Engineer: The target is a carboxypeptidase regulatory-like domain-containing protein from Cupriavidus: MHDSKVMRTAAAALVLATAPLLHAQALAAHPKPPEIHQSSGVRYVSGGIGREAVRQMQSIAGQFNVRLSFQDPSEGRPVSGVMLILANEKGKRLLRLVTDGPLAYLKLPHGSYYLTVIYQGADHEQWITAEDEPMDLTFLFNLIDLEQYWLQAGTHTPQYPTPT

The starting binder is a nanobody, numbered sequentially along its chain: EVQLLESGGGEVQPGGSLRLSCAASGFTFSKEHMSWYRQAPGKQREWVSVIAMDGSTKYAESVKGRFTISRDNAKNTLYLQMSSLRAEDTAVYYCAKLTGSGPIIVPSYWGQGTLVTVKP

Folding the sequences together gives this model.
């Protein structure tokens, strides 16, 4: 009787003091965890809008061997809506993904792949090699003033030499 | 092959200054966009600054007014002058050669990095 009374009182007090507060804070403080998807032998995830979403992506980053990030220095907001197209070395498309935030992580079998990145009507293509060592790629959008770049390439407007 | 060798990192007090250098070889330096990135412990590598081949520059908001990127095409050297340093600037700083044209540009080669530590 003495032993069971002490055990019940201690257990009840601990459970009541912590459970409701932790449950409410967890539901309010945390965004939905990133969902890992799979297509044609490629596991993938995108996200990273907001500090908690970034932490959640970082916590799973070790599961992926190709980790892409996207930045637009001309924008004050996180980049999203980047289209990614991945093909194998035989040209078969394995994945078409529109990013949900500035981060996209892929788990690829070892091999060579052709990556196409499309943003705001512009595209970039490159070969990548997937291995056990993670590859981190950062894409910078709208970094160079296109009007200034166009003027240097054009023949019908004044040319301004590149400073040295 | 492409080589990028950073130097100039070290310990500094808050409010102090450092100048980072990146010696480049294995490509035509004057025809490439160059950039600085940094990575704090446990964080993702982040963009700091870029200098285009035409000399135009852009900066991350967190370093505007404190950091100055420059290049010396005659010496194949990229620089980052850092001033008014803060504890949050503590990171490994990387030199990067960029590849791409038009509005999408990507780092294609990295240096080994140089550590900058700003003591609290």
């Amino acid at each position: 009787m003495h032993d069971s009374k002490v055990m019940r009182t201690a257990a009840a007090a601990l459970v009541l003091a912590t459970a409701p507060l932790l449950h409410a804070q967890a539901l309010a403080a945390h965004p939905k965890p990133p969902e890992i998807h799979q297509s044609s032998g490629v596991r993938y995830v995108s996200g990273g809008i907001g500090r908690e979403a970034v932490r959640q992506m970082q916590s799973i980053a070790g599961q992926f061997n190709v980790r892409l990030s996207f930045q637009d220095p001309s924008e004050g907001r996180p980049v999203s809506g980047v289209m990614l197209i991945l093909a194998n070395e035989k040209g078969k498309r394995l994945l078409r993904l529109v990013t949900d935030g500035p981060l996209a992580y892929l788990k690829l079998p070892h091999g060579s792949y052709y990556l196409t990145v499309i943003y705001q009507g512009a595209d970039h293509e490159q070969w990548i090699t997937a291995e056990d060592e993670p590859m981190d790629l950062t894409f910078l959008f709208n970094l160079i003033d296109l009007e200034q770049y166009w003027l240097q390439a054009g023949t019908h407007t004044p040319q301004y030499p590149t400073p040295t | 092959e492409v080589q990028l060798l950073e130097s100039g990192g070290g310990e500094v007090q808050p409010g102090g200054s450092l100048r980072l250098s990146c010696a480049a070889s294995g490509f035509t330096f004057s025809k490439e966009h160059m950039s600085w990135y940094r990575q704090a412990p446990g964080k993702q590598r982040e963009w700091v600054s870029v200098i285009a081949m035409d000399g135009s520059t852009k900066y991350a908001e967190s370093v505007k007014g404190r950091f100055t990127i420059s290049r010396d095409n005659a010496k194949n050297t990229l620089y980052l002058q850092m001033s008014s340093l803060r504890a949050e600037d503590t990171a490994v700083y990387y030199c990067a050669k960029l590849t791409g044209s038009g509005p999408i540009i990507v780092p294609s080669y990295w240096g080994q990095g140089t550590l900058v530590t700003v003591k609290p």

Where does it sit?

Analyst: All structures and binding effects here are computed, not measured. The binder's CDR3 loop lies along a target strand, pairing its backbone with target L140 and N142. Binder W47 and V50 cover target L143.

Engineer: Is I to E at position 104 of the binder deleterious to binding?

Analyst: Yes, it is predicted to be. In CDR3, I104 rests against target A122, D123, H124, F139 and F141. Glutamate leaves no reliable pose, probably because this largely nonpolar patch resists burying a charge.

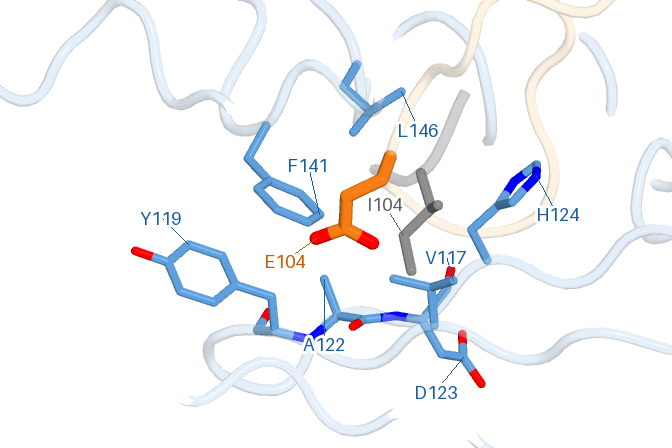
I to E at position 104 near target H124 and F141, with the old side chain gray, the new orange and target residues blue. Dashes in these pictures mark polar contacts in a single prediction; some don't hold up in repeat predictions, and the text doesn't count them.

Engineer: V to I at position 50 with K to R at position 58 would impair recognition. True?

Analyst: Not true; predicted recognition stays about steady, and the incumbent, our best so far, remains. Both sit in CDR2 beside target L143. The pose shifts, isoleucine also reaches target I144, and arginine hydrogen-bonds to L143's backbone, without evident net benefit.

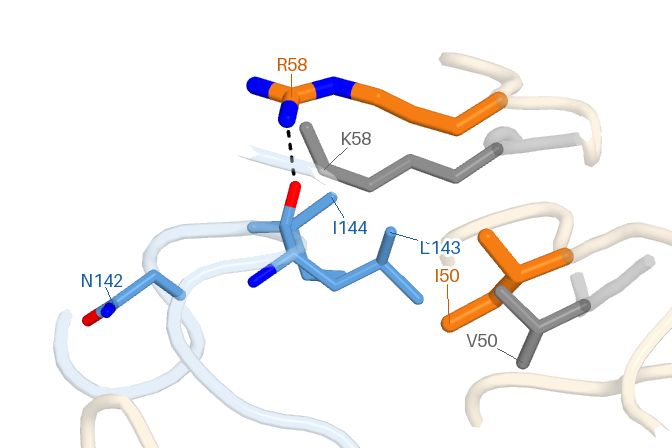
V to I at position 50 and K to R at position 58, near target L143 and I144.

Engineer: True or false: P to K at position 107 would favor binding.

Analyst: False; it is expected to disfavor binding. This CDR3 proline leans on target T138, and with lysine the placement becomes uncertain. The ring may help shape the loop.

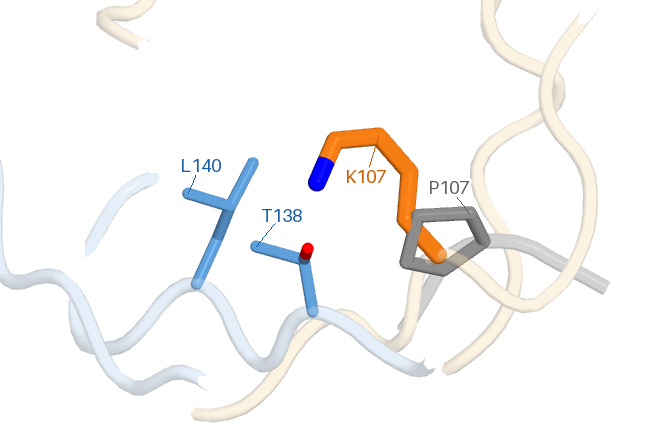
P to K at position 107, near target T138 and L140.

Engineer: Is L to R at position 98 deleterious?

Analyst: Yes, as modelled. L98 in CDR3 only grazes target L140 and L143, yet arginine yields no dependable pose. A long, charged side chain may fit poorly beside those leucines.

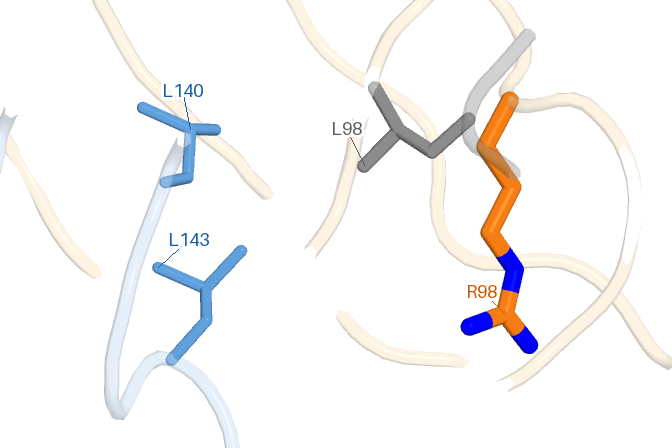
L to R at position 98, near target L140 and L143.

Engineer: P to A at position 103 would impair recognition. True?

Analyst: Not true; computed recognition is about the same, so the incumbent stays. Alanine loses this CDR3 proline's packing against target A122 and L146 but keeps the backbone hydrogen bond to target N142, suggesting the ring is dispensable.

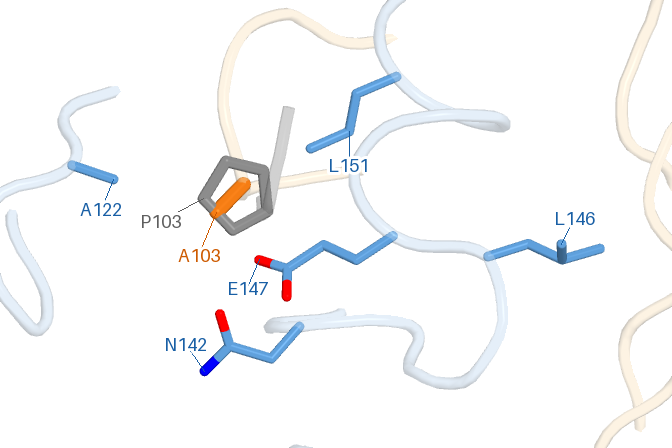
P to A at position 103, near target A122, N142 and L146.

Engineer: True or false: P to E at position 107 would favor binding.

Analyst: False; predicted binding weakens. The proline's contact with target T138 gives way to an uncertain pose. Both charges fare worse, so the sign is probably not the issue.

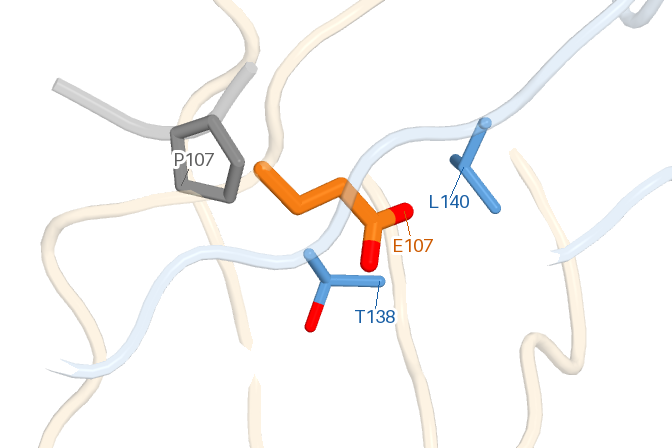
P to E at position 107, near target T138 and L140.

Engineer: Is I to R at position 104 deleterious?

Analyst: Yes, in the prediction. No convincing pose replaces isoleucine's fit against target F139 and F141. That patch seems no more receptive to positive charge than negative.

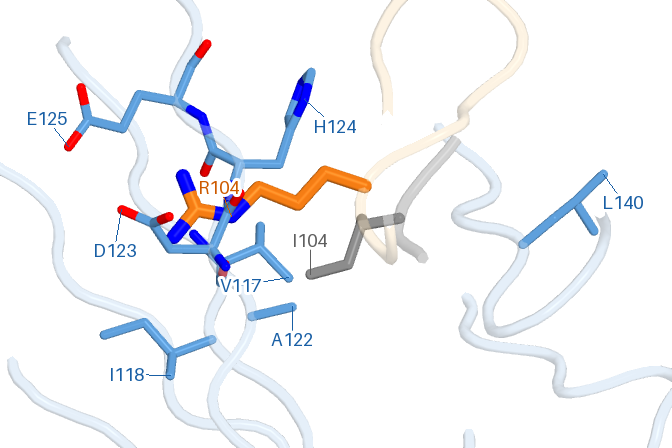
I to R at position 104, overlaid on the earlier pose near target A122, D123 and H124.

Engineer: I to K at position 104 would impair recognition. True?

Analyst: True, modelled recognition suffers, and the pose is unresolved. Lysine is slimmer than arginine, but even with target D123 nearby, it apparently cannot replace isoleucine's hydrophobic packing.

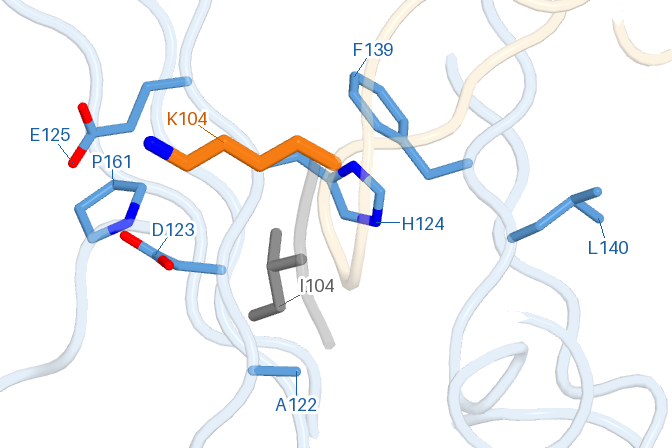
I to K at position 104, near target D123, H124 and F139.

Engineer: True or false: L to F at position 98 would favor binding.

Analyst: False; it is predicted to disfavor binding, with no trustworthy pose. Leucine's light touch on target L140 and L143 hardly explains this. Since phenylalanine and arginine are both larger, space may be limiting.

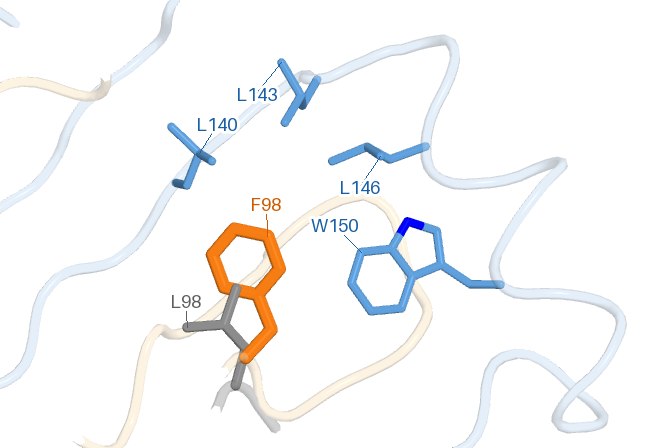
L to F at position 98, near target L140 and L143.

Engineer: Is K to Y at position 58 deleterious?

Analyst: No; it is predicted to be highly advantageous, and this variant becomes the incumbent. Lysine merely brushes target L143, whereas tyrosine packs against target P73, S74 and L143. Its broad ring plausibly suits this uncharged loop surface. The pose shifts, bringing binder H33, Q44 and R45 against target L143, Y105 and D136, respectively.

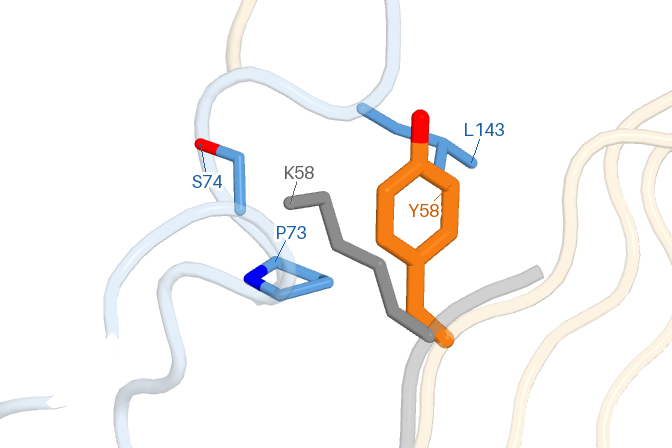
K to Y at position 58 near target P73, S74 and L143, with the old binder overlaid on the new pose.

Engineer: V to G at position 50 with I to V at position 105 would impair recognition. True?

Analyst: True, predicted recognition falls sharply. Glycine gives up packing against target P73, L140 and L143, and binder R45 loses target D136. In CDR3, V105 keeps the backbone bond to target L140 and touches both leucines. A gap at position 50 is the likelier cause, though neither substitution is isolated.

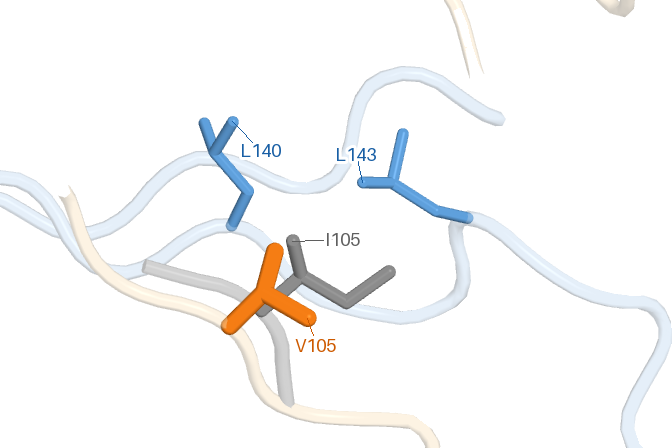
I to V at position 105, near target L140 and L143.

Engineer: True or false: I to P at both positions 104 and 105 would favor binding.

Analyst: False; computed binding is far worse, with no credible pose. Binder I104 normally meets target H124 and F141, while I105 pairs with target L140. Proline lacks a backbone NH and suits strands poorly, so either substitution could be responsible.

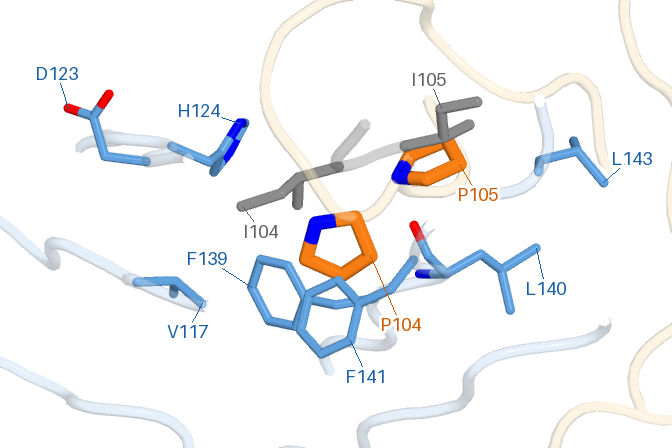
I to P at positions 104 and 105, overlaid on the earlier pose near target L140 and F141.

Engineer: With binder Y58 in place, is I to R at position 104 deleterious?

Analyst: Yes, severely so in the prediction. Isoleucine's packing around target H124 and F141 again gives way to an unreliable pose. The improved CDR2 apparently cannot compensate.

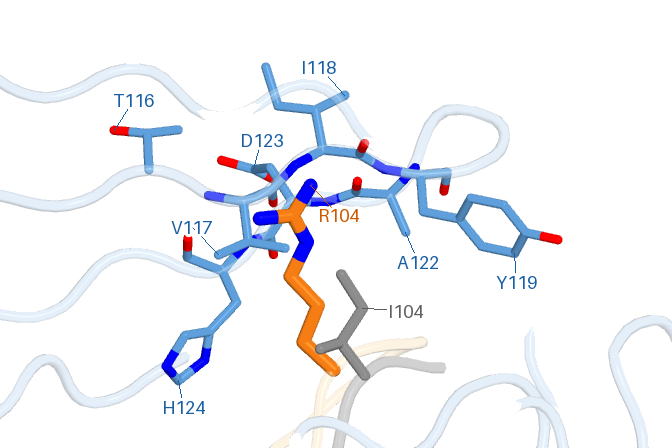
I to R at position 104, overlaid on the earlier pose near target V117, A122 and H124.

Engineer: P to L at position 107 would impair recognition. True?

Analyst: True, modelled recognition is greatly impaired. The incumbent's proline only skims target T138. Leucine pairs backbones with T138 and packs against it and target L140, but in a different pose. Those added contacts do not explain the loss, which again suggests proline shapes the loop.

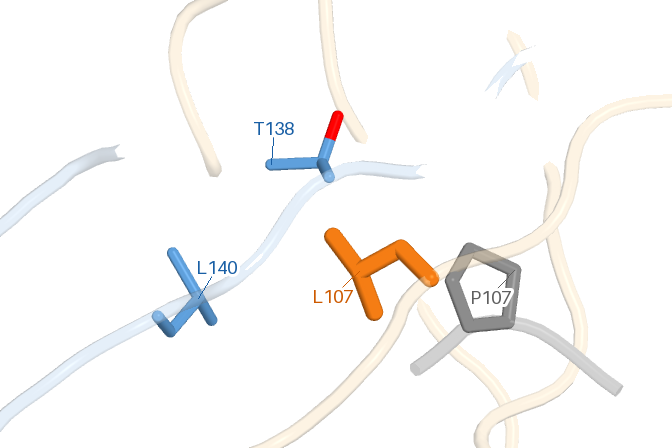
P to L at position 107, near target T138 and L140.

Engineer: True or false: V to Y at position 106 would favor binding.

Analyst: True, by prediction, and this variant becomes the incumbent. Either CDR3 side chain contacts target H124 and F139, but tyrosine may cover their rings better. Elsewhere, binder P107 and W110 settle against target T138, and binder K43's backbone hydrogen-bonds to target R67.

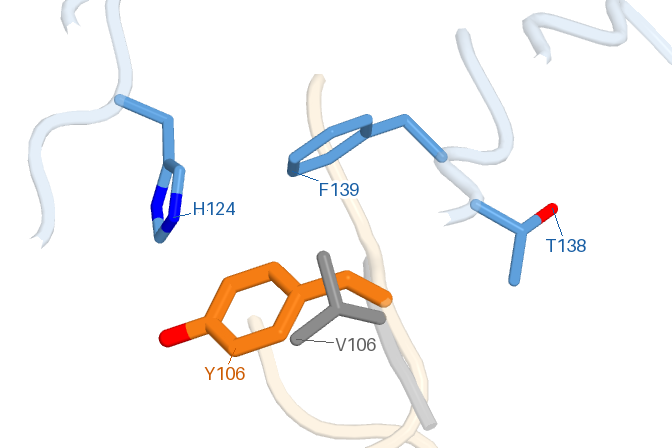
V to Y at position 106, near target H124 and F139.

Engineer: Is H to M at position 33 with G to M at position 102 deleterious?

Analyst: Yes, the pair is expected to weaken binding. In CDR1, M33 keeps target L143 but loses I144. In CDR3, M102 meets target N142, L143 and I144, where glycine makes little contact. Binder K43, A52 and W110 lose contacts, perhaps outweighing that gain. Neither substitution can be blamed alone.

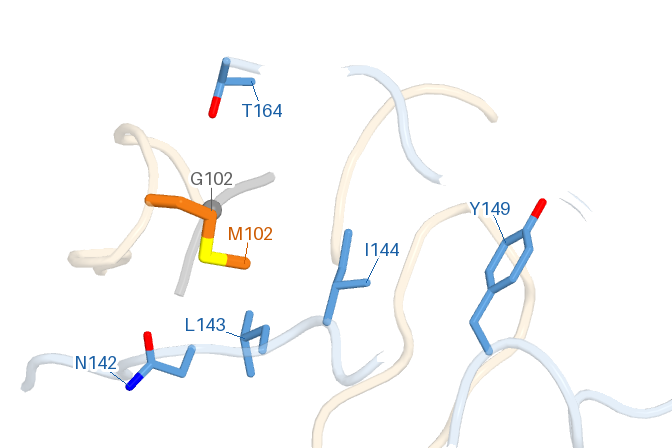
G to M at position 102, near target N142, L143 and I144.

Engineer: I to P at position 105 alone would impair recognition. True?

Analyst: True, predicted recognition drops steeply, leaving no clear pose. Isoleucine touches target L143 and I144 and pairs backbones with target L140, a pairing proline probably disrupts.

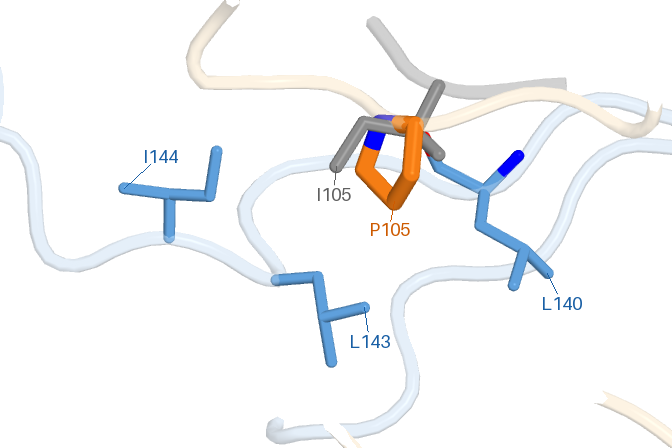
I to P at position 105, overlaid on the earlier pose near target L140, L143 and I144.

Engineer: True or false: D to S at position 54 with P to R at position 103 would favor binding.

Analyst: True; computed binding improves, and both are kept. In CDR2, the incumbent's D54 has no stable contact, whereas serine hydrogen-bonds to target D145 and touches target E147, possibly relieving repulsion between acids. Arginine loses proline's contact with target L146 but keeps the backbone bond to target N142, adding hydrogen bonds to target Q120 and N142. The credit belongs to the pair.

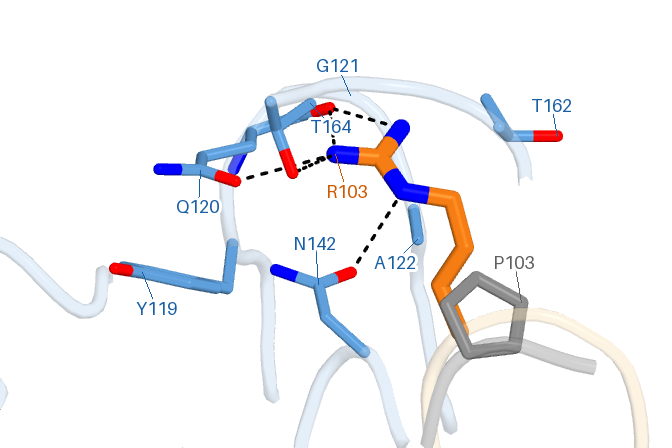
P to R at position 103, near target Q120, A122 and N142.

Engineer: Which variant ranks highest overall?

Analyst: The one carrying S54, Y58, R103 and Y106, predicted to bind far better than the start through a confidently modelled interface: EVQLLESGGGEVQPGGSLRLSCAASGFTFSKEHMSWYRQAPGKQREWVSVIAMSGSTYYAESVKGRFTISRDNAKNTLYLQMSSLRAEDTAVYYCAKLTGSGRIIYPSYWGQGTLVTVKP

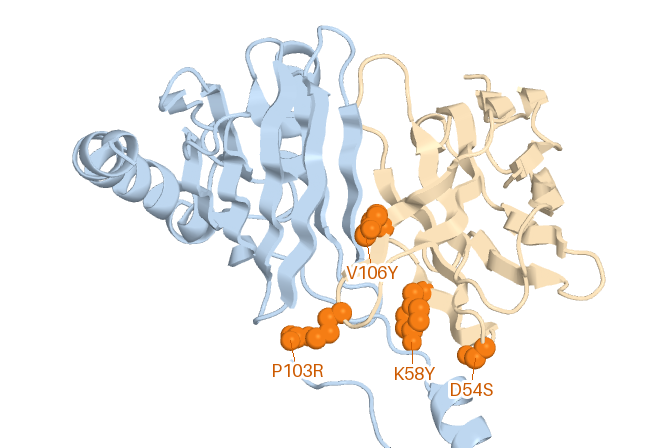
The final complex, with the target pale blue, the binder pale orange and side chains differing from the start as orange spheres.

Engineer: What does this target want from a binder?

Analyst: The predictions favor a CDR3 whose backbone pairs with target L140 and N142, with hydrophobic I104 against target F141, strand-compatible I105, aromatic Y106 beside target H124 and F139, and proline at 107. In CDR2, they favor aromatic Y58 across target P73 and L143, and a branched hydrophobic residue at 50. Small, polar S54 and hydrogen-bonding R103 are favored together.

They disfavor charge at binder position 104, proline at 105, larger residues at 98, and replacing P107, even when that adds contacts. Glycine at 50 is probably also best avoided.